The target was a toxin from Actinomycetota, possibly a single domain of it.

Target sequence: MAIEWATSADKHGIDRDDALHAIENAVYVEQEFDEPRVPGHSKPWLFIGPPRTLGGPLLEVMVEIVPPRGMVVFHVMQARQKHLDRMKDQP

Starting minibinder sequence: NPPIPLTEEQRKQHEEFLKQLDELEKLAKKYFKKDKPVYKKMSKNLKFARKMLKIAEEDAKYVDFAFLMVIIIIKNTIRAIKAKKQ

Structure prediction before any mutation:
Amino acid sequence: MAIEWATSADKHGIDRDDALHAIENAVYVEQEFDEPRVPGHSKPWLFIGPPRTLGGPLLEVMVEIVPPRGMVVFHVMQARQKHLDRMKDQP
Amino acid sequence: NPPIPLTEEQRKQHEEFLKQLDELEKLAKKYFKKDKPVYKKMSKNLKFARKMLKIAEEDAKYVDFAFLMVIIIIKNTIRAIKAKKQ
């Protein structure tokens, strides 16, 4: 799989396997949800999904999707309310 | 470098993914209203999955990433439809 990890993805101490589980089992996927992390880079995608531990708190995972080559995971932490709020059906 | 064709196994999986995307598009239209943000995001994600399948068909060099993205989107869409049906 063509997945790369920025050092910032490790900042909050979440195991990369839990981040991968959250991506693969995401309950929420939003394309291009925010401004580029770095000027010239693509707008990031947001995944919200569970860790491997059943009943564990949802994770927010932010990635740069670079079709057709792959993705760069640059942010992983326990999902914050401001991003959980995006899951609500809003007008 | 010349494009790499899909293997027989990859081609079968590609065809299966297309059938699943067709069915999910029908189910999304059945259970979600087109003017709602949740439907619009779902539709956009399904369109991206089709784009990834086209890219893999054009050059299998990208098949691993393409199929990963398609699997993620299919699973997410199935989960959303199941939650709506409850």

All structures, and all gains or losses in binding, were computed rather than measured.

## Trial 1

The mutation p.Phe48Leu removed a ring on the binder's helix 2 that rested against target Trp45 and Pro67. Computed binding fell steeply. The variant could not be placed reliably on the target, so perhaps the short, branched leucine fitted this patch poorly despite being hydrophobic.

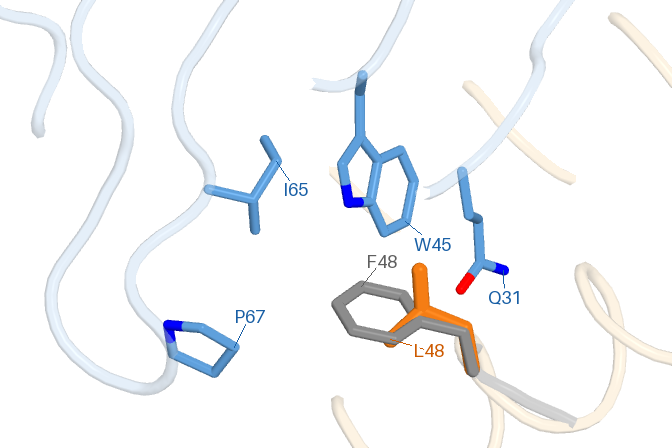
The p.Phe48Leu variant is overlaid on the earlier pose, with the old side chain gray, the new one orange, and target Gln31, Trp45, Ile65 and Pro67 blue. Only one of the repeated predictions is pictured each time, with dashes for its possible hydrogen bonds; the text follows the consensus of the predictions, so the two can differ.

## Trial 2

In p.Lys44His, the original lysine lay against target Gln31, shared a backbone hydrogen bond with it, and formed a salt bridge with target Glu32. The change was predicted to be strongly deleterious. No convincing complex emerged; histidine, shorter and mostly uncharged, probably could not sustain the salt bridge.

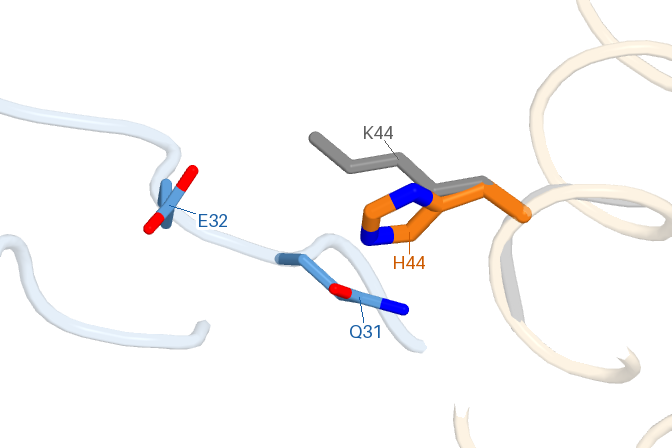
The p.Lys44His variant is overlaid on the earlier pose beside target Gln31 and Glu32.

## Trial 3

On helix 3, p.Ile72Arg + p.Lys75His replaced an isoleucine touching target Ile23 and Phe47, and a lysine hydrogen-bonded to target Asn25 and the Glu24 backbone. This was a far poorer predicted binder, with no dependable binding geometry. Burying a charge or losing hydrogen bonds could each have contributed, but the effects were not separated.

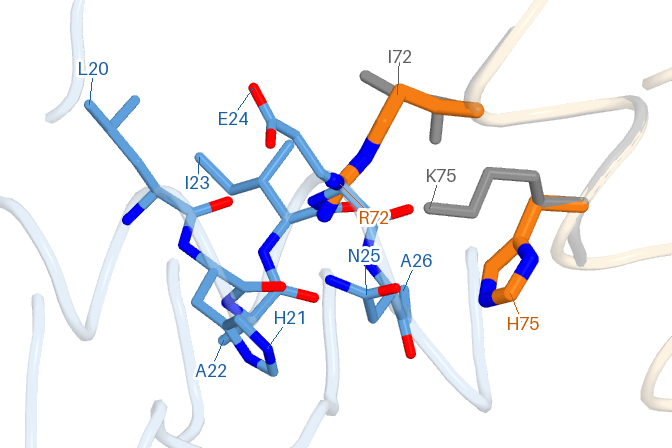
The p.Ile72Arg + p.Lys75His variant is overlaid on the earlier pose along target Leu20 through Ala26.

## Trial 4

Next, p.Ile72Phe altered only the isoleucine facing target Ile23 and Phe47. It was expected to reduce affinity greatly, and the binder's placement became uncertain. The site may have been too tight for a ring, which would also disfavor arginine.

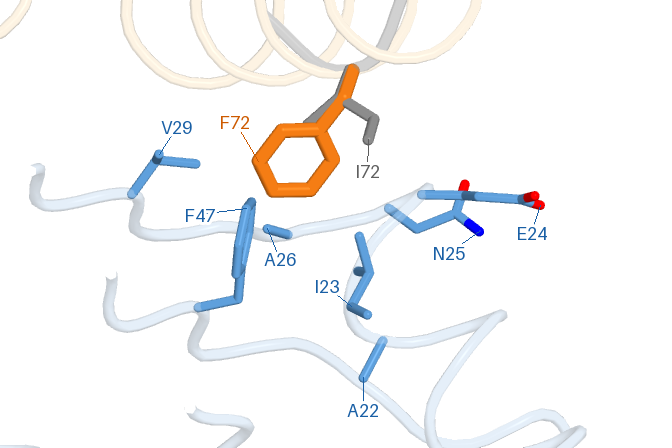
The p.Ile72Phe variant is overlaid on the earlier pose near target Ile23, Val29 and Phe47.

## Trial 5

The mutation p.Lys36Phe changed a loop residue that only grazed target Asp89. Computed binding went up, and the variant replaced the start as the incumbent. The ring settled against target Asp89, which also gained a backbone hydrogen bond with binder Val38. Together these contacts may have steadied the target's C-terminal tail in this design.

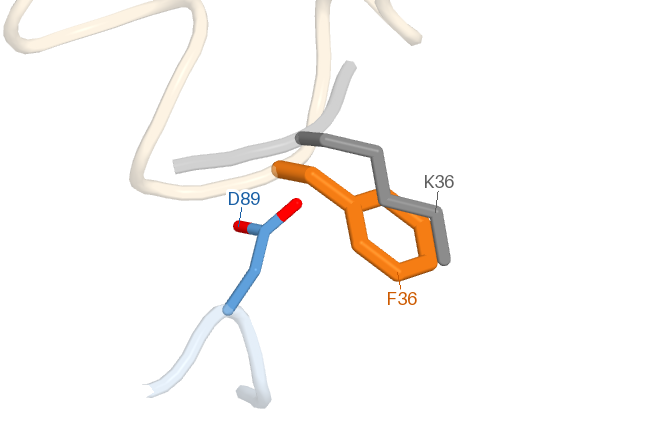
The p.Lys36Phe site is shown with target Asp89.

## Trial 6

In p.Lys41Asn + p.Phe48Gln, the old lysine touched target Tyr28 and Glu30, hydrogen-bonding to the former, while the phenylalanine met target Gln31, Trp45 and Pro67. The pair was predicted to be neutral and was not kept.

Binder Asn41 hydrogen-bonded to the target's Val29 backbone and still touched Glu30. Binder Gln48 retained target Gln31 and Trp45 but lost Pro67. Target Asp89 exchanged its hydrogen bond with binder Val38 for a salt bridge with binder Lys84. Gains and losses may have balanced, although neither mutation was tested alone.

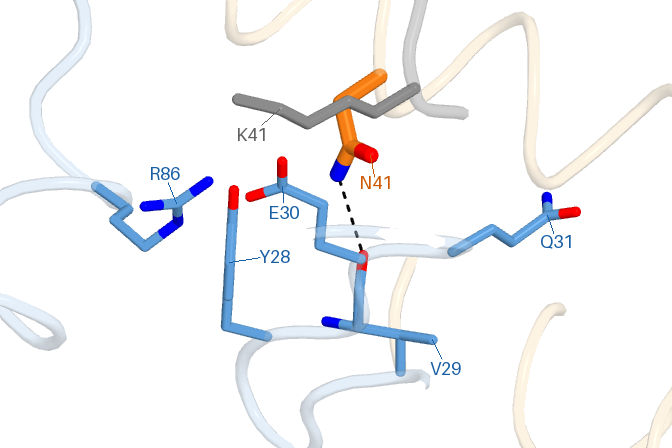
The p.Lys41Asn site is shown with target Tyr28, Val29 and Glu30.

## Trial 7

With p.Pro37Lys, helix 2 gave up a proline that leaned on target Asp89 and Gln90. The result was a poorer predicted binder. Lysine scarcely reached target Asp89, which also lost its contacts with binder Phe36 and Val38. Although new contacts appeared elsewhere, proline's rigidity had probably helped position these neighbors.

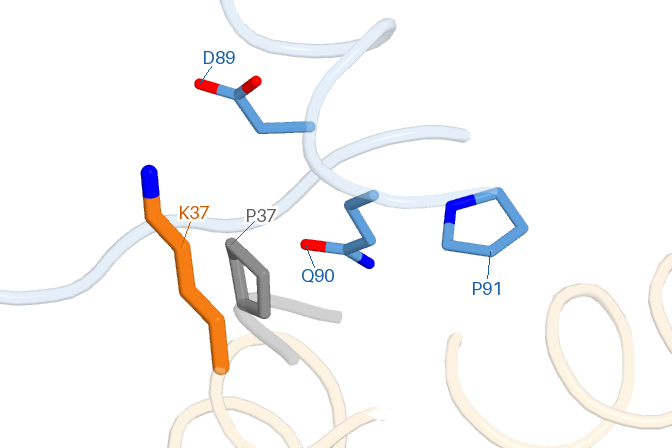
The p.Pro37Lys site is shown with target Asp89, Gln90 and Pro91.

## Trial 8

The mutations p.Arg79Lys + p.Ala80Ile affected neighbors on helix 3: the arginine touched target Val27, and the alanine had no lasting target contact. They were predicted to be beneficial, and both entered the incumbent.

Binder Lys79 lay against target Asn25 and Ala26, and binder Ile80 against target Gln90 and Pro91. Binder Phe32, Val38 and Ala83 also gained packing on this tail, while binder Phe36 and Pro37 lost contacts there and the Val38 hydrogen bond disappeared. A larger nonpolar surface plausibly suited the target's proline ring, but neither mutation could be credited alone.

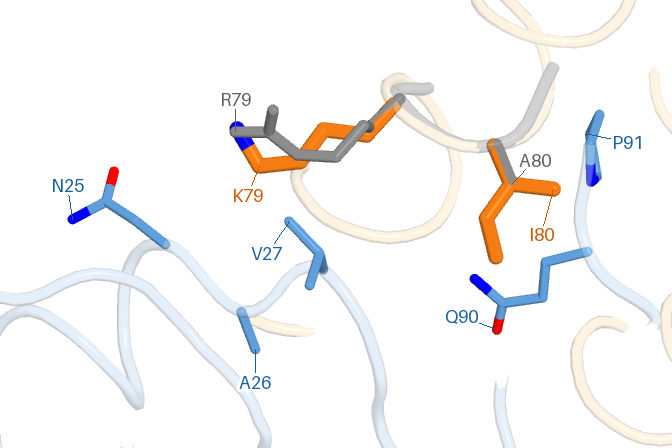
The p.Arg79Lys + p.Ala80Ile sites are shown with target Asn25, Ala26, Val27, Gln90 and Pro91.

## Trial 9

The reversion p.Phe36Lys removed a phenylalanine that by now had no persistent target contact. Computed binding held about level, and the incumbent kept Phe36. Lysine did not engage the target either, though a few contacts shifted elsewhere. The ring's earlier advantage apparently depended on the previous arrangement of the target's tail.

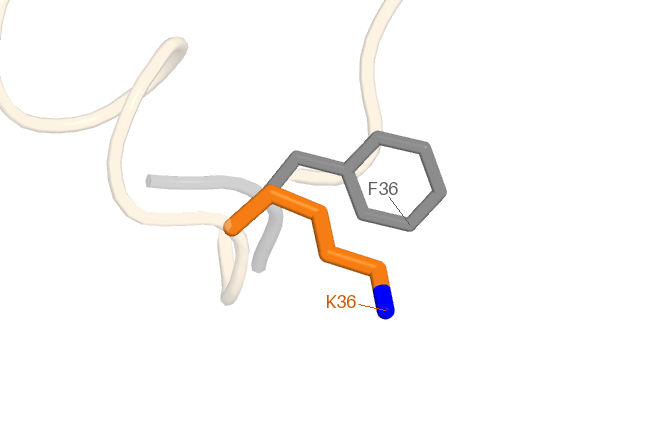
The p.Phe36Lys site is shown, with no target residue near enough to draw.

## Trial 10

In p.Asn45Lys, the outgoing helix 2 asparagine hydrogen-bonded to the target's Val29 backbone and to Gln31. A large loss of affinity was predicted, and no trustworthy bound arrangement was found. A compact amide can both donate and accept hydrogen bonds; the longer lysine side chain only donates, and probably could not reproduce that geometry.

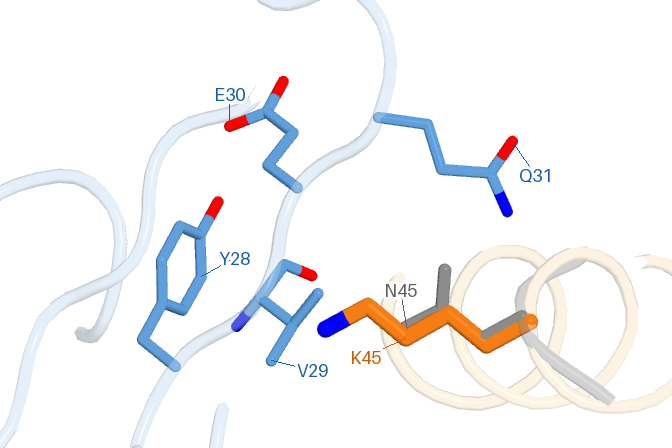
The p.Asn45Lys variant is overlaid on the earlier pose along target Tyr28 through Gln31.

## Trial 11

The mutation p.Thr7Ser trimmed a methyl group from a loop residue lacking any stable target contact. It was predicted to be neutral and was not carried forward. Serine also stayed clear of the target, which likely explained the tolerance, although binder Lys79 lost its contact with target Asn25.

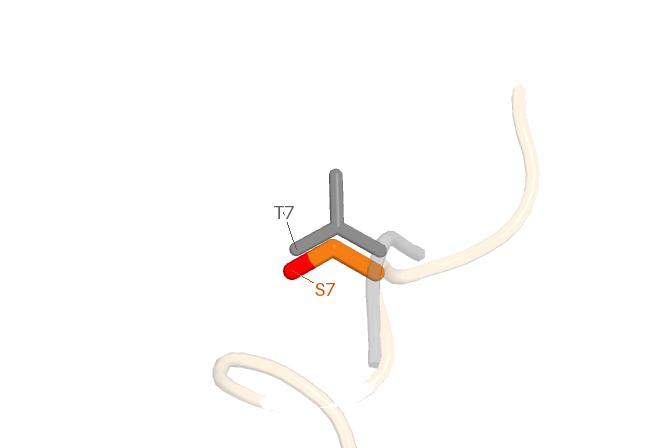
The p.Thr7Ser site is shown, with no target residue within drawing range.

## Trial 12

With p.Phe32Trp, a larger ring replaced a loop phenylalanine resting on target Pro91. Computed binding went down. Tryptophan made no sustained target contact, and binder Ala83 also parted from target Pro91, suggesting that the extra bulk disturbed the cluster around that proline.

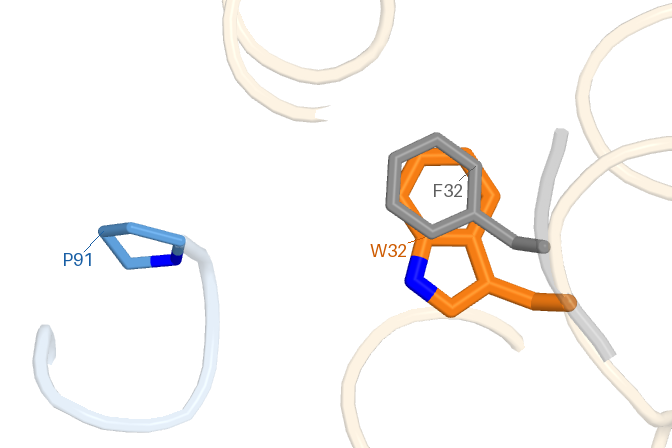
The p.Phe32Trp site is shown with target Pro91.

## Trial 13

In p.Phe65Trp + p.Ile80Gln, the helix 3 phenylalanine had touched target Ala2, Ile65 and Pro68 through Met71, and the isoleucine target Gln90 and Pro91. The combination was expected to reduce affinity.

Binder Trp65 gained target Pro67 but lost Met71, while binder Gln80 left the tail for a hydrogen bond to the target's Val27 backbone. The tail's contacts shifted back toward binder Phe36 and Pro37. Altered packing at either site could have been responsible.

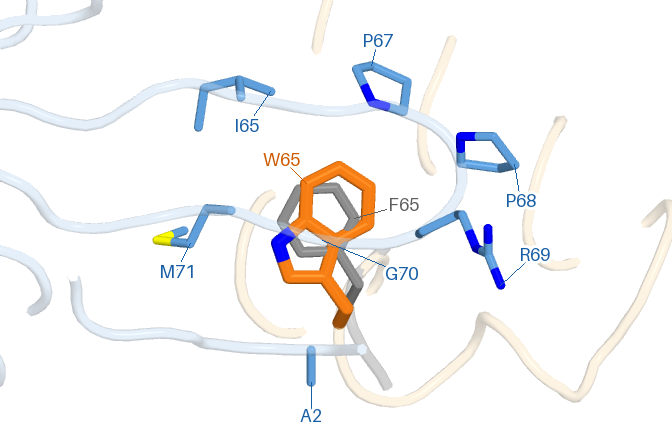
The p.Phe65Trp site is shown with target Ala2, Ile65 and Pro67 through Met71.

## Trial 14

The pair p.Val38Lys + p.Lys79Ser replaced a valine touching target Gln90 and a lysine touching target Asn25 and Ala26. It was predicted to be severely deleterious. Neither new residue held a target contact, and binder Phe32 and Ile80 both lost target Pro91. Loosened packing around the tail was a plausible cause, though each mutation's share was unknown.

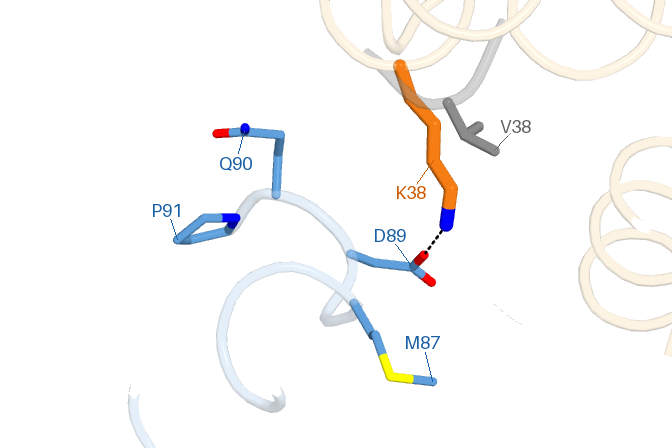
The p.Val38Lys site is shown with target Met87, Asp89, Gln90 and Pro91.

## Trial 15

The mutation p.Phe48Trp enlarged the ring lying against target Trp45 and Pro67. This variant was a poorer predicted binder than the incumbent. Tryptophan touched target Gln31, Trp45 and Ile65 but not Pro67, and binder Lys41 lost its hydrogen bond to target Tyr28. Both losses also occurred in the neutral pair containing glutamine here, so the contacts did not fully explain the decline.

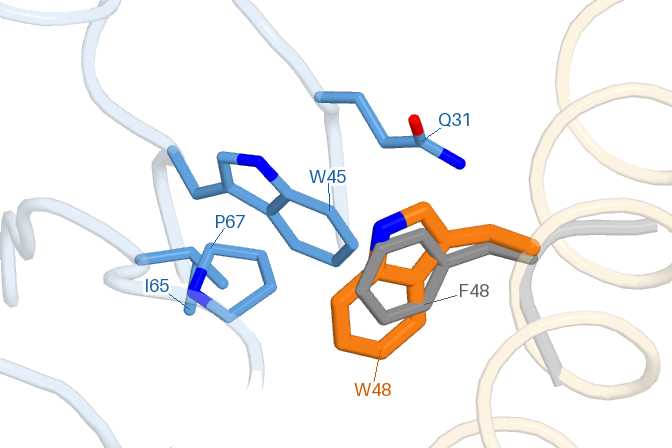
The p.Phe48Trp site is shown with target Gln31, Trp45, Ile65 and Pro67.

## Trial 16

In p.Leu68Tyr, the original helix 3 leucine touched target Ile3. The mutation was expected to enhance affinity and joined the incumbent.

Tyrosine kept that contact, reached target Met1, Glu24 and Met71, and hydrogen-bonded to the glutamate. Binder Phe65 gained target Met1 and binder Phe48 gained target Gln31, while binder Lys79 lost its packing. Tyrosine probably suited this mixed surface because its ring covered nonpolar side chains while its hydroxyl found a polar partner.

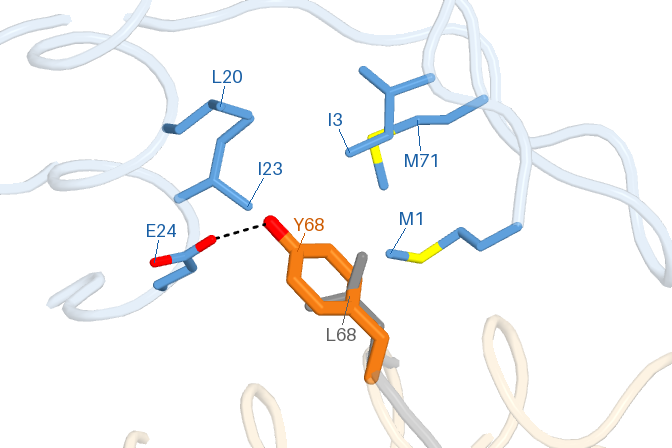
The p.Leu68Tyr site is shown with target Met1, Ile3, Glu24 and Met71.

## The resulting design

The best design overall carried p.Lys36Phe + p.Leu68Tyr + p.Arg79Lys + p.Ala80Ile and was a far better predicted binder than the start.

Final sequence: NPPIPLTEEQRKQHEEFLKQLDELEKLAKKYFKKDFPVYKKMSKNLKFARKMLKIAEEDAKYVDFAFYMVIIIIKNTIKIIKAKKQ

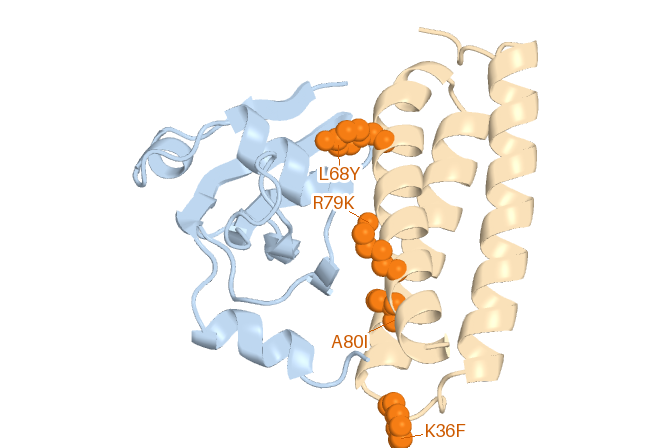
The final complex is shown with the target pale blue, the binder pale orange, and side chains differing from the start as orange spheres.

The predictions favored a closely fitted hydrophobic center on binder helices 2 and 3: Phe48 against target Trp45 and Pro67, Met69 against target Trp45 and Ile65, Phe65 along target Pro68 through Met71, and Ile72 against target Ile23. At binder position 68, they preferred tyrosine, which combined packing with a hydrogen bond to target Glu24.

Around that center, favored designs kept polar partners for the target's Glu24 to Glu32 stretch. The amides of binder Asn45 and Asn76 bonded to its backbone, binder Lys44 paired with target Glu32, and binder Lys75 bonded to target Glu24 and Asn25. Binder Met69 and Asn76 were never varied, so their roles rested on modelled contacts alone. For the target's Gln90 and Pro91, the predictions favored a nonpolar cradle of binder Phe32, Val38, Ile80 and Ala83, with Pro37 retained nearby.

The single binder changes they disfavored were leucine or tryptophan at 48, phenylalanine at 72, tryptophan at 32, histidine at 44, and lysine at 37 or 45. Arg72 with His75, Trp65 with Gln80, and Lys38 with Ser79 were disfavored as pairs. Added bulk was predicted to help at some edges of the interface, but not where a phenylalanine or isoleucine already fitted.